Interviewer: What surface does this 69-residue minibinder cover?

Designer: A largely hydrophobic patch of strands and loops, edged with charges, on a DUF1579 domain-containing protein from an Opitutae bacterium. All structures and binding effects here are computed, not measured.

Interviewer: The target sequence is MKVSYCKTKFAALAAILFMLGGVTSHAETLGDVLKESKWAGIIGTWVDPETKGQNRKATYAWQIKDHAILVTSTVFGTKGVAIMGRNGKDGKVFHTGTDNKGTSVLGQWELKEGMAILKLGFVTGEGVEGVMQIHYTMKDKNTMVVSVEGVTPEPIVYTMVKVK

The binder starts as SRRERRLRELLAAAAEYLRKKSGEMARIVKGVRDRDDVSDDSVRRLFPYLRMTFPNFSRFYRRYEAIVR

Predicted complex (target, then binder):
């Protein structure tokens, strides 16, 4: 008799906890932010299709699963690295890096379904400062359109394709 | 103006350099050169971006600074 009651009580409790957990679900990690914004597919290696990565290559890889993304890149021969992470106080996704020409970058991601935006400040090795925004759109799961905003009257637009 | 002419000449030289690196970027820089209003404000974000992006762009950036100083 008590065994049946205990089994029923545990099953009901588990169902209630599952329903409450589902209702209160929200982004707590960088991994959660990517999933909720539908940007988890950015993880991987991307190349410009025209030169097959000779001119532009970028790899987004978990350095610490769900918490830190290592971004490595080659852009017209310049090699760069950056870290993406989540600030626990305000939930903002930061981006900070450097390259082999002495440029430093500091920025913030806005990740939304349909568009990711990187607002970026940079300082070159000789102290030249600039700002820009980079807009990312998934054309499909293996094709990303990248638009550099704020440096020319018309945006600089290029395509990146995912390598398997 | 003299400054505008110097900026157009520099943009032409930069576009020629970029032609072998990126045909798309060369076309974009030529497009900026060919606008009716080439001014310090129209190019002030472009040259830092090109300096960051392309190896060996520093000589064009120094020429830009000399024009706008």

What does P48A+M52L do to the complex? Binder Pro48 touches target Phe122 and Val128; Met52 touches target Phe122 and Met132.

Designer: It greatly weakens predicted binding. Ala48 loses Val128, and Leu52 trades Met132 for target Thr103. Either substitution could loosen the packing.

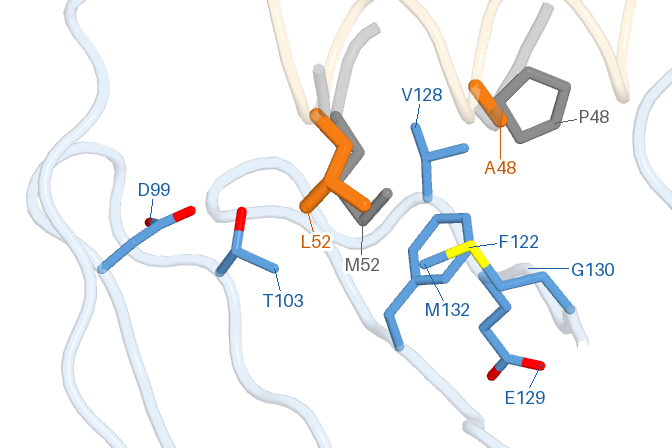
P48A+M52L near target Phe122, Val128 and Met132, with old side chains gray, new ones orange and target residues blue. Throughout, dashed lines are the polar contacts of just the one model drawn; the discussion ignores those that don't recur across predictions.

Interviewer: How does K21N+R51L fare? Lys21 grazes target Asn55 and Phe76; Arg51 forms a salt bridge with target Glu126.

Designer: Far better in prediction, becoming the working design. Asn21 makes a backbone hydrogen bond with Asn55 and contacts Phe76. Leu51 lies against target Thr124, Glu126 and Val128, and backbone hydrogen bonds to target Lys101 appear. Both substitutions may improve the fit.

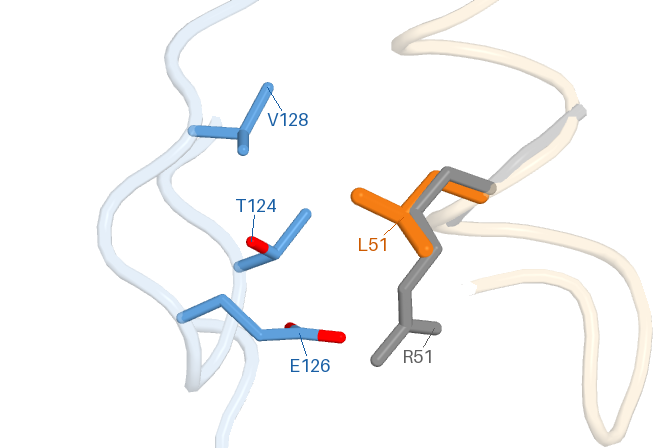
R51L near target Thr124, Glu126 and Val128.

Interviewer: Assume P48A+T53F. Pro48 still touches target Phe122 and Val128, and Thr53 meets target Phe76. Does binding drop?

Designer: No, it's predicted to rise, and both are kept. Ala48 retains only Phe122, while Phe53 covers target Val75 and Phe76, plausibly burying more hydrophobic surface. Binder Glu24 also gains a salt bridge to target Arg56.

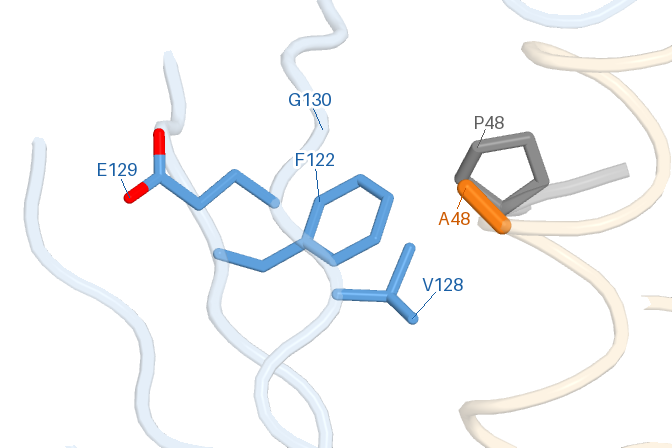
P48A near target Phe122 and Val128.

Interviewer: Is K20G+Y49F worth it? Lys20 has no stable contact; Tyr49 touches target Met132, Val148, Val151 and Ile156.

Designer: Probably not; predicted binding falls sharply. The mutant cannot be placed reliably, perhaps because glycine destabilizes the first helix.

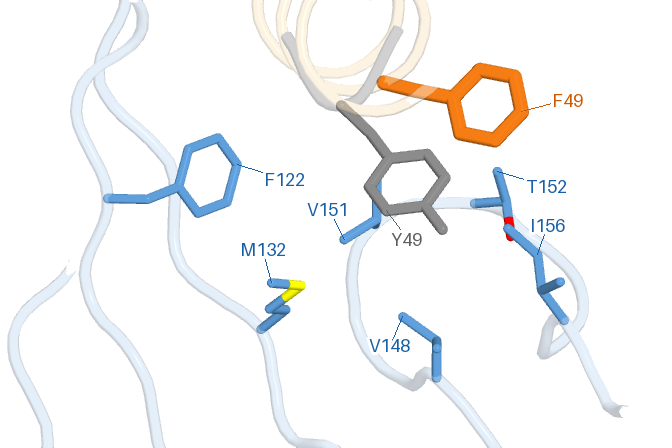
Y49F near target Met132, Val148 and Val151.

Interviewer: What does K30Q+Y49F do, changing that tyrosine alongside Lys30, which lacks a steady partner?

Designer: Nothing notable is predicted, so neither is kept. Phe49 loses only target Val148. The hydroxyl seems dispensable, which points to Gly20 in the previous mutant.

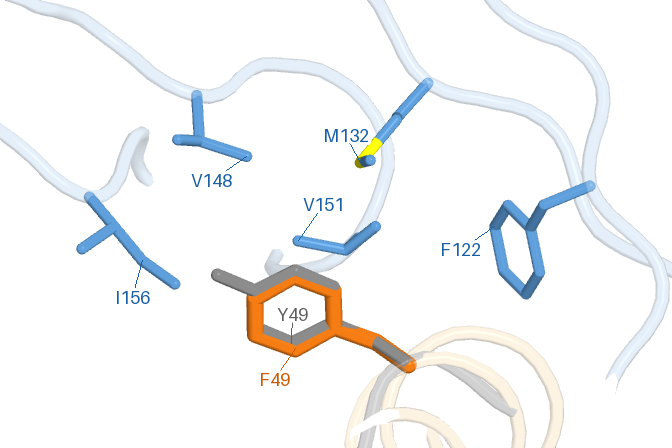
Y49F near target Met132, Val151 and Ile156.

Interviewer: How does L46F+M52L fare? Leu46 bonds backbone to backbone with target Val151; Met52 touches target Thr103, Phe122 and Met132.

Designer: Far worse, by prediction. Those contacts persist and Phe46 adds target Thr152, so contacts don't explain it. Branched leucine may fit less well than flexible methionine.

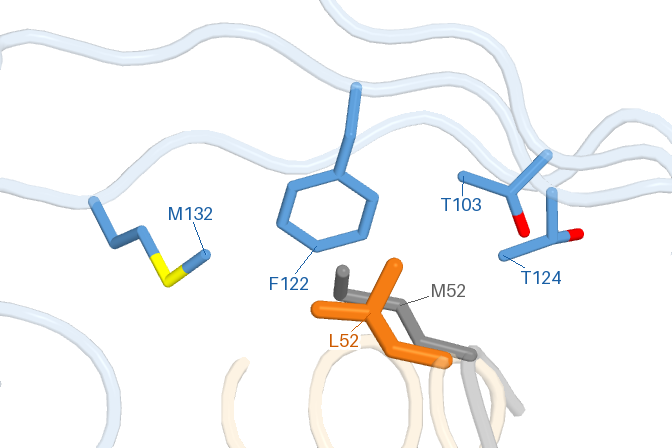
M52L near target Thr103, Phe122 and Met132.

Interviewer: Suppose L46F+A66R, changing that same leucine and Ala66, which has no stable contact. Does binding drop?

Designer: Yes, it's predicted to drop. Phe46 again keeps the bond and reaches target Thr152. Its bulk is suspect, though never tested alone.

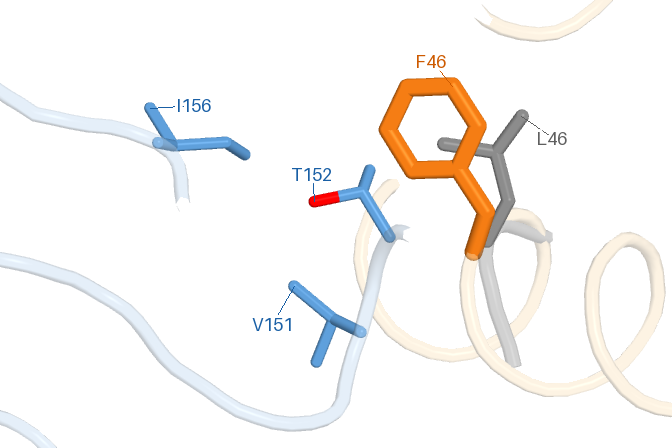
L46F near target Val151 and Thr152.

Interviewer: Is E24A+R35M worthwhile? Glu24 pairs with target Arg56; Arg35, in a loop, touches target Pro153.

Designer: Probably not; binding is predicted to fall. Met35 keeps Pro153, so the lost salt bridge is the likelier cause.

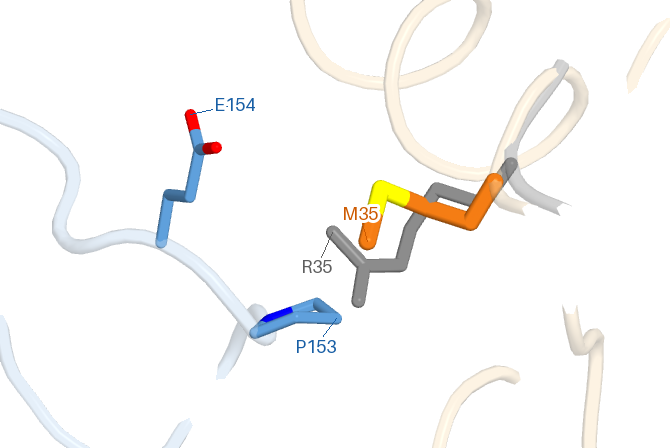
R35M near target Pro153 and Glu154.

Interviewer: What does E24L+F53K do? Glu24 holds that bridge, and Phe53 covers target Val75 and Phe76.

Designer: It weakens the modelled complex. Leu24 only skims the target, while Lys53 puts positive charge near target Arg56. Repulsion and lost packing probably compound the missing bridge.

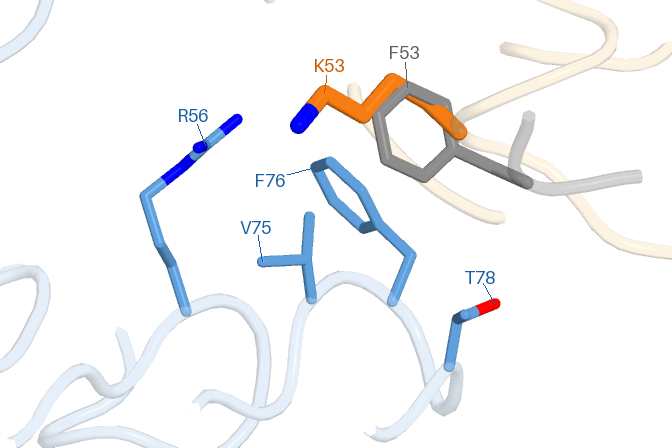
F53K near target Arg56, Val75 and Phe76.

Interviewer: How does A48P+F53P compare? Ala48 touches target Phe122, and Phe53 that same hydrophobic pair.

Designer: Far worse in prediction, with no dependable placement. Earlier designs accommodate Pro48, so Pro53 disrupting the third helix seems likelier.

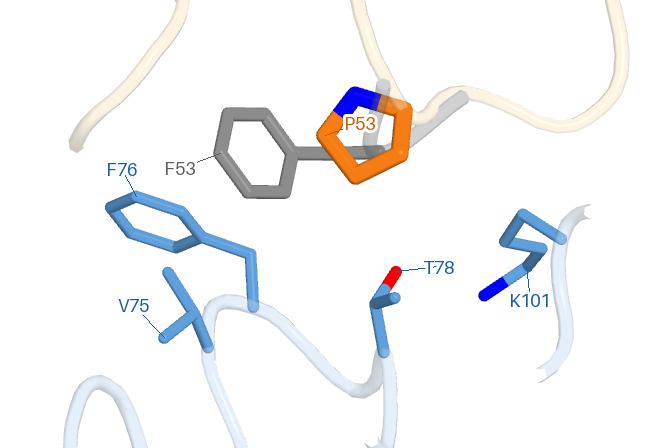
F53P, laid onto the working design's pose, near target Val75 and Phe76.

Interviewer: Assume L46Y+P55E. Leu46 bonds to target Val151; Pro55 touches target Lys101. Does binding drop?

Designer: Yes, a large drop is predicted. Tyr46 meets target Thr152 but loses the backbone bond, while Glu55 keeps Lys101. The larger ring may displace the helix.

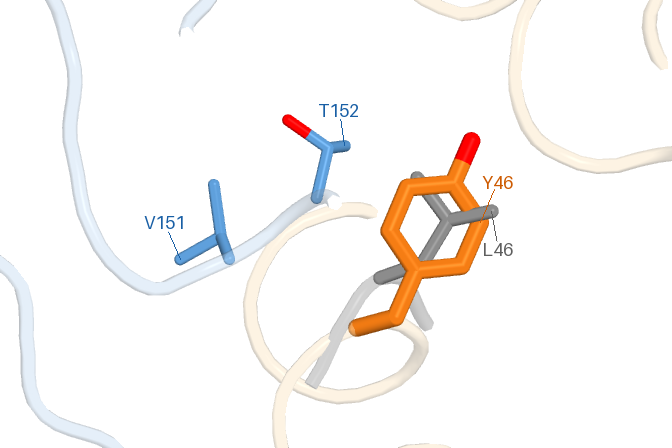
L46Y near target Val151 and Thr152.

Interviewer: Is L51I+P55M worth it? Leu51 touches target Thr124 and Val128; Pro55 meets target Lys101.

Designer: Not for binding; no change is expected, and the working design stays. The contacts persist, suggesting both positions accept other nonpolar residues.

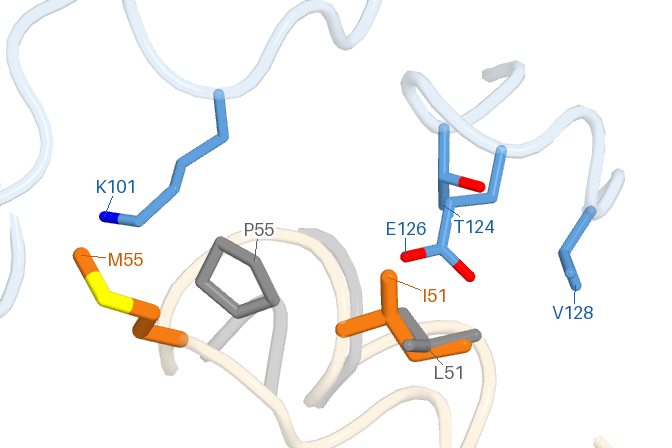
L51I+P55M near target Lys101, Thr124 and Val128.

Interviewer: What does V32T+R45Q do? Val32 brushes target Thr152 and Pro153; Arg45 rests on target Val151.

Designer: It weakens predicted binding. Both replacements make the same contacts, leaving the loss unexplained.

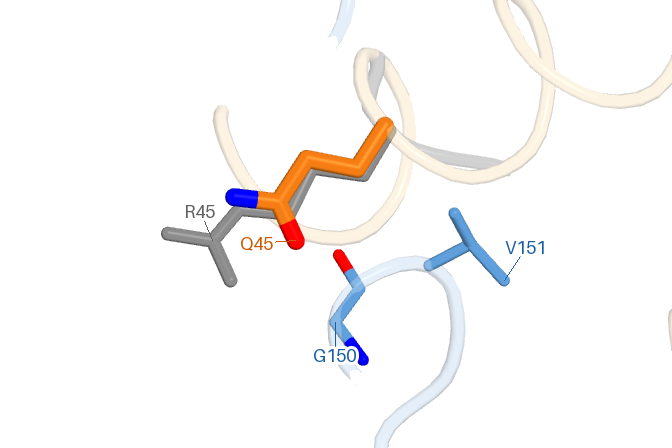
R45Q near target Gly150 and Val151.

Interviewer: How does S22I+V32R fare? Ser22, in a loop, touches target Phe76; Val32 skims target Thr152 and Pro153.

Designer: Far worse, as modelled. Ile22 keeps Phe76 and Arg32 gains a salt bridge to target Glu154, but binder Arg35 loses Pro153. Crowding may outweigh the new bridge.

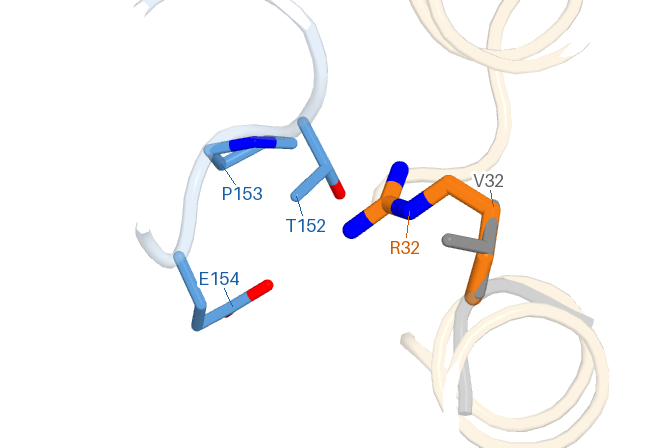
V32R near target Pro153 and Glu154.

Interviewer: With E24I+F53L, does binding drop? Glu24 pairs with target Arg56; Phe53 covers target Val75 and Phe76.

Designer: Yes, it's predicted to. Ile24 cannot form the bridge and the smaller Leu53 reaches only Phe76; either could matter.

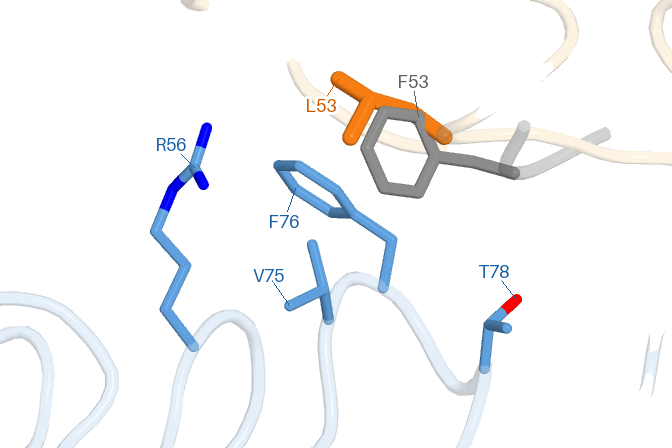
F53L near target Arg56, Val75 and Phe76.

Interviewer: Is E24R+L46N worthwhile, given Glu24's bridge and Leu46's backbone bond to target Val151?

Designer: Probably not; predicted binding falls steeply, and the mutant's placement is uncertain. Arg24 may repel target Arg56, and asparagine suits helices poorly.

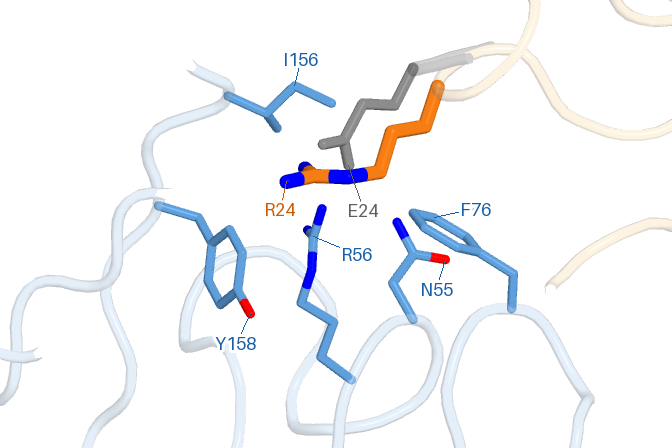
E24R, laid onto the working design's pose, near target Asn55 and Arg56.

Interviewer: What does L51R+F53W do? Leu51 touches target Thr124 and Val128; Phe53 touches target Val75 and Phe76.

Designer: It weakens the modelled complex. Arg51 regains the bridge to target Glu126 but loses Val128, and Trp53 adds target Thr78. Nonpolar packing may beat that bridge, or tryptophan may be oversized.

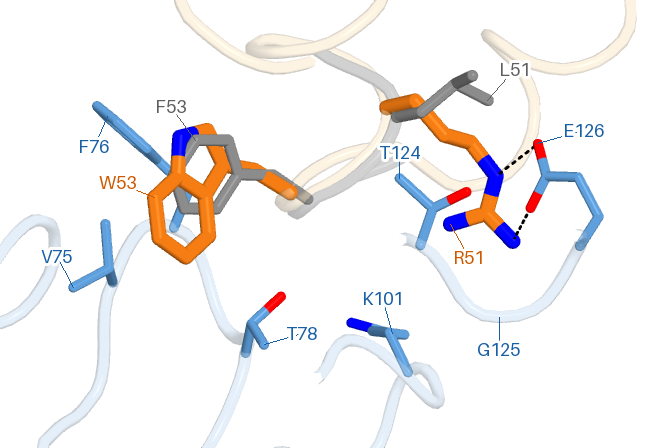
L51R+F53W near target Phe76, Thr78, Thr124 and Glu126.

Interviewer: How does R45I+L51A fare? Arg45 touches target Val151; Leu51 meets target Thr124 and Val128.

Designer: Worse, by prediction. Ile45 keeps Val151, but Ala51 hardly reaches its partners, and hydrogen bonds to target Glu129 and Val151 disappear, suggesting a looser fit.

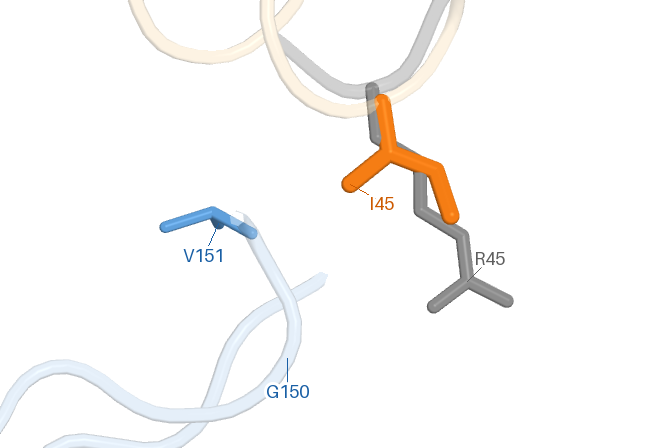
R45I near target Gly150 and Val151.

Interviewer: Assume S22F+R45L, where Ser22 touches target Phe76 and Arg45 target Val151. Does binding drop?

Designer: Yes, a drop is predicted. Both contacts persist and binder Phe53 gains a backbone hydrogen bond with target Thr78, so the contacts offer no explanation.

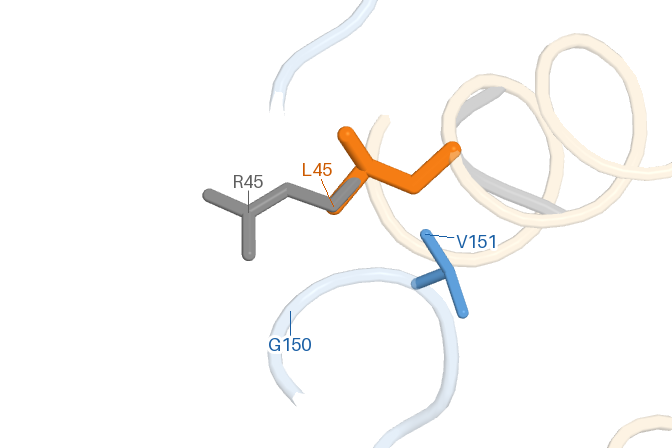
R45L near target Gly150 and Val151.

Interviewer: Which design is best overall?

Designer: The one carrying K21N+P48A+R51L+T53F, predicted to bind far better than the start: SRRERRLRELLAAAAEYLRKNSGEMARIVKGVRDRDDVSDDSVRRLFAYLLMFFPNFSRFYRRYEAIVR

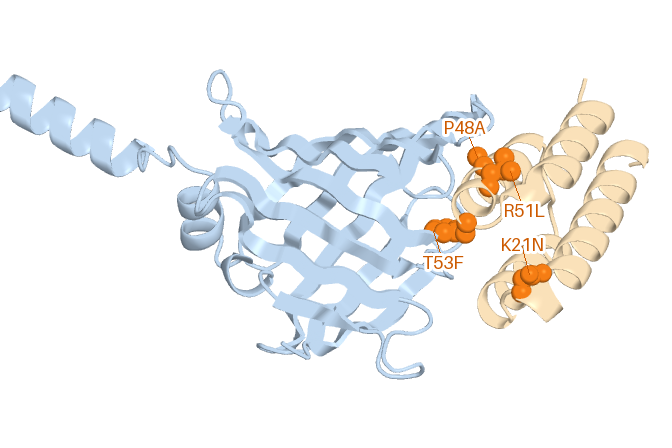
The final complex, target pale blue and binder pale orange, with side chains that differ from the start as orange spheres.

Interviewer: What does this target want from a binder?

Designer: The predictions favor a hydrophobic third helix. That means tyrosine or phenylalanine at 49 against target Met132, Val151 and Ile156, leucine or isoleucine at 51 against target Thr124 and Val128, methionine at 52 against target Phe122, and phenylalanine at 53 over target Val75 and Phe76. Around these, they favor binder Asn21 near target Asn55, Glu24 paired with target Arg56, and Arg45 and Leu46 beside target Val151.

They disfavor losing the acid at binder position 24, aromatics at 46, bulk at 22, arginine at 32, lysine at 53, and helix breakers at 20 or 53. Since every mutant pairs two substitutions, these individual preferences remain inferences.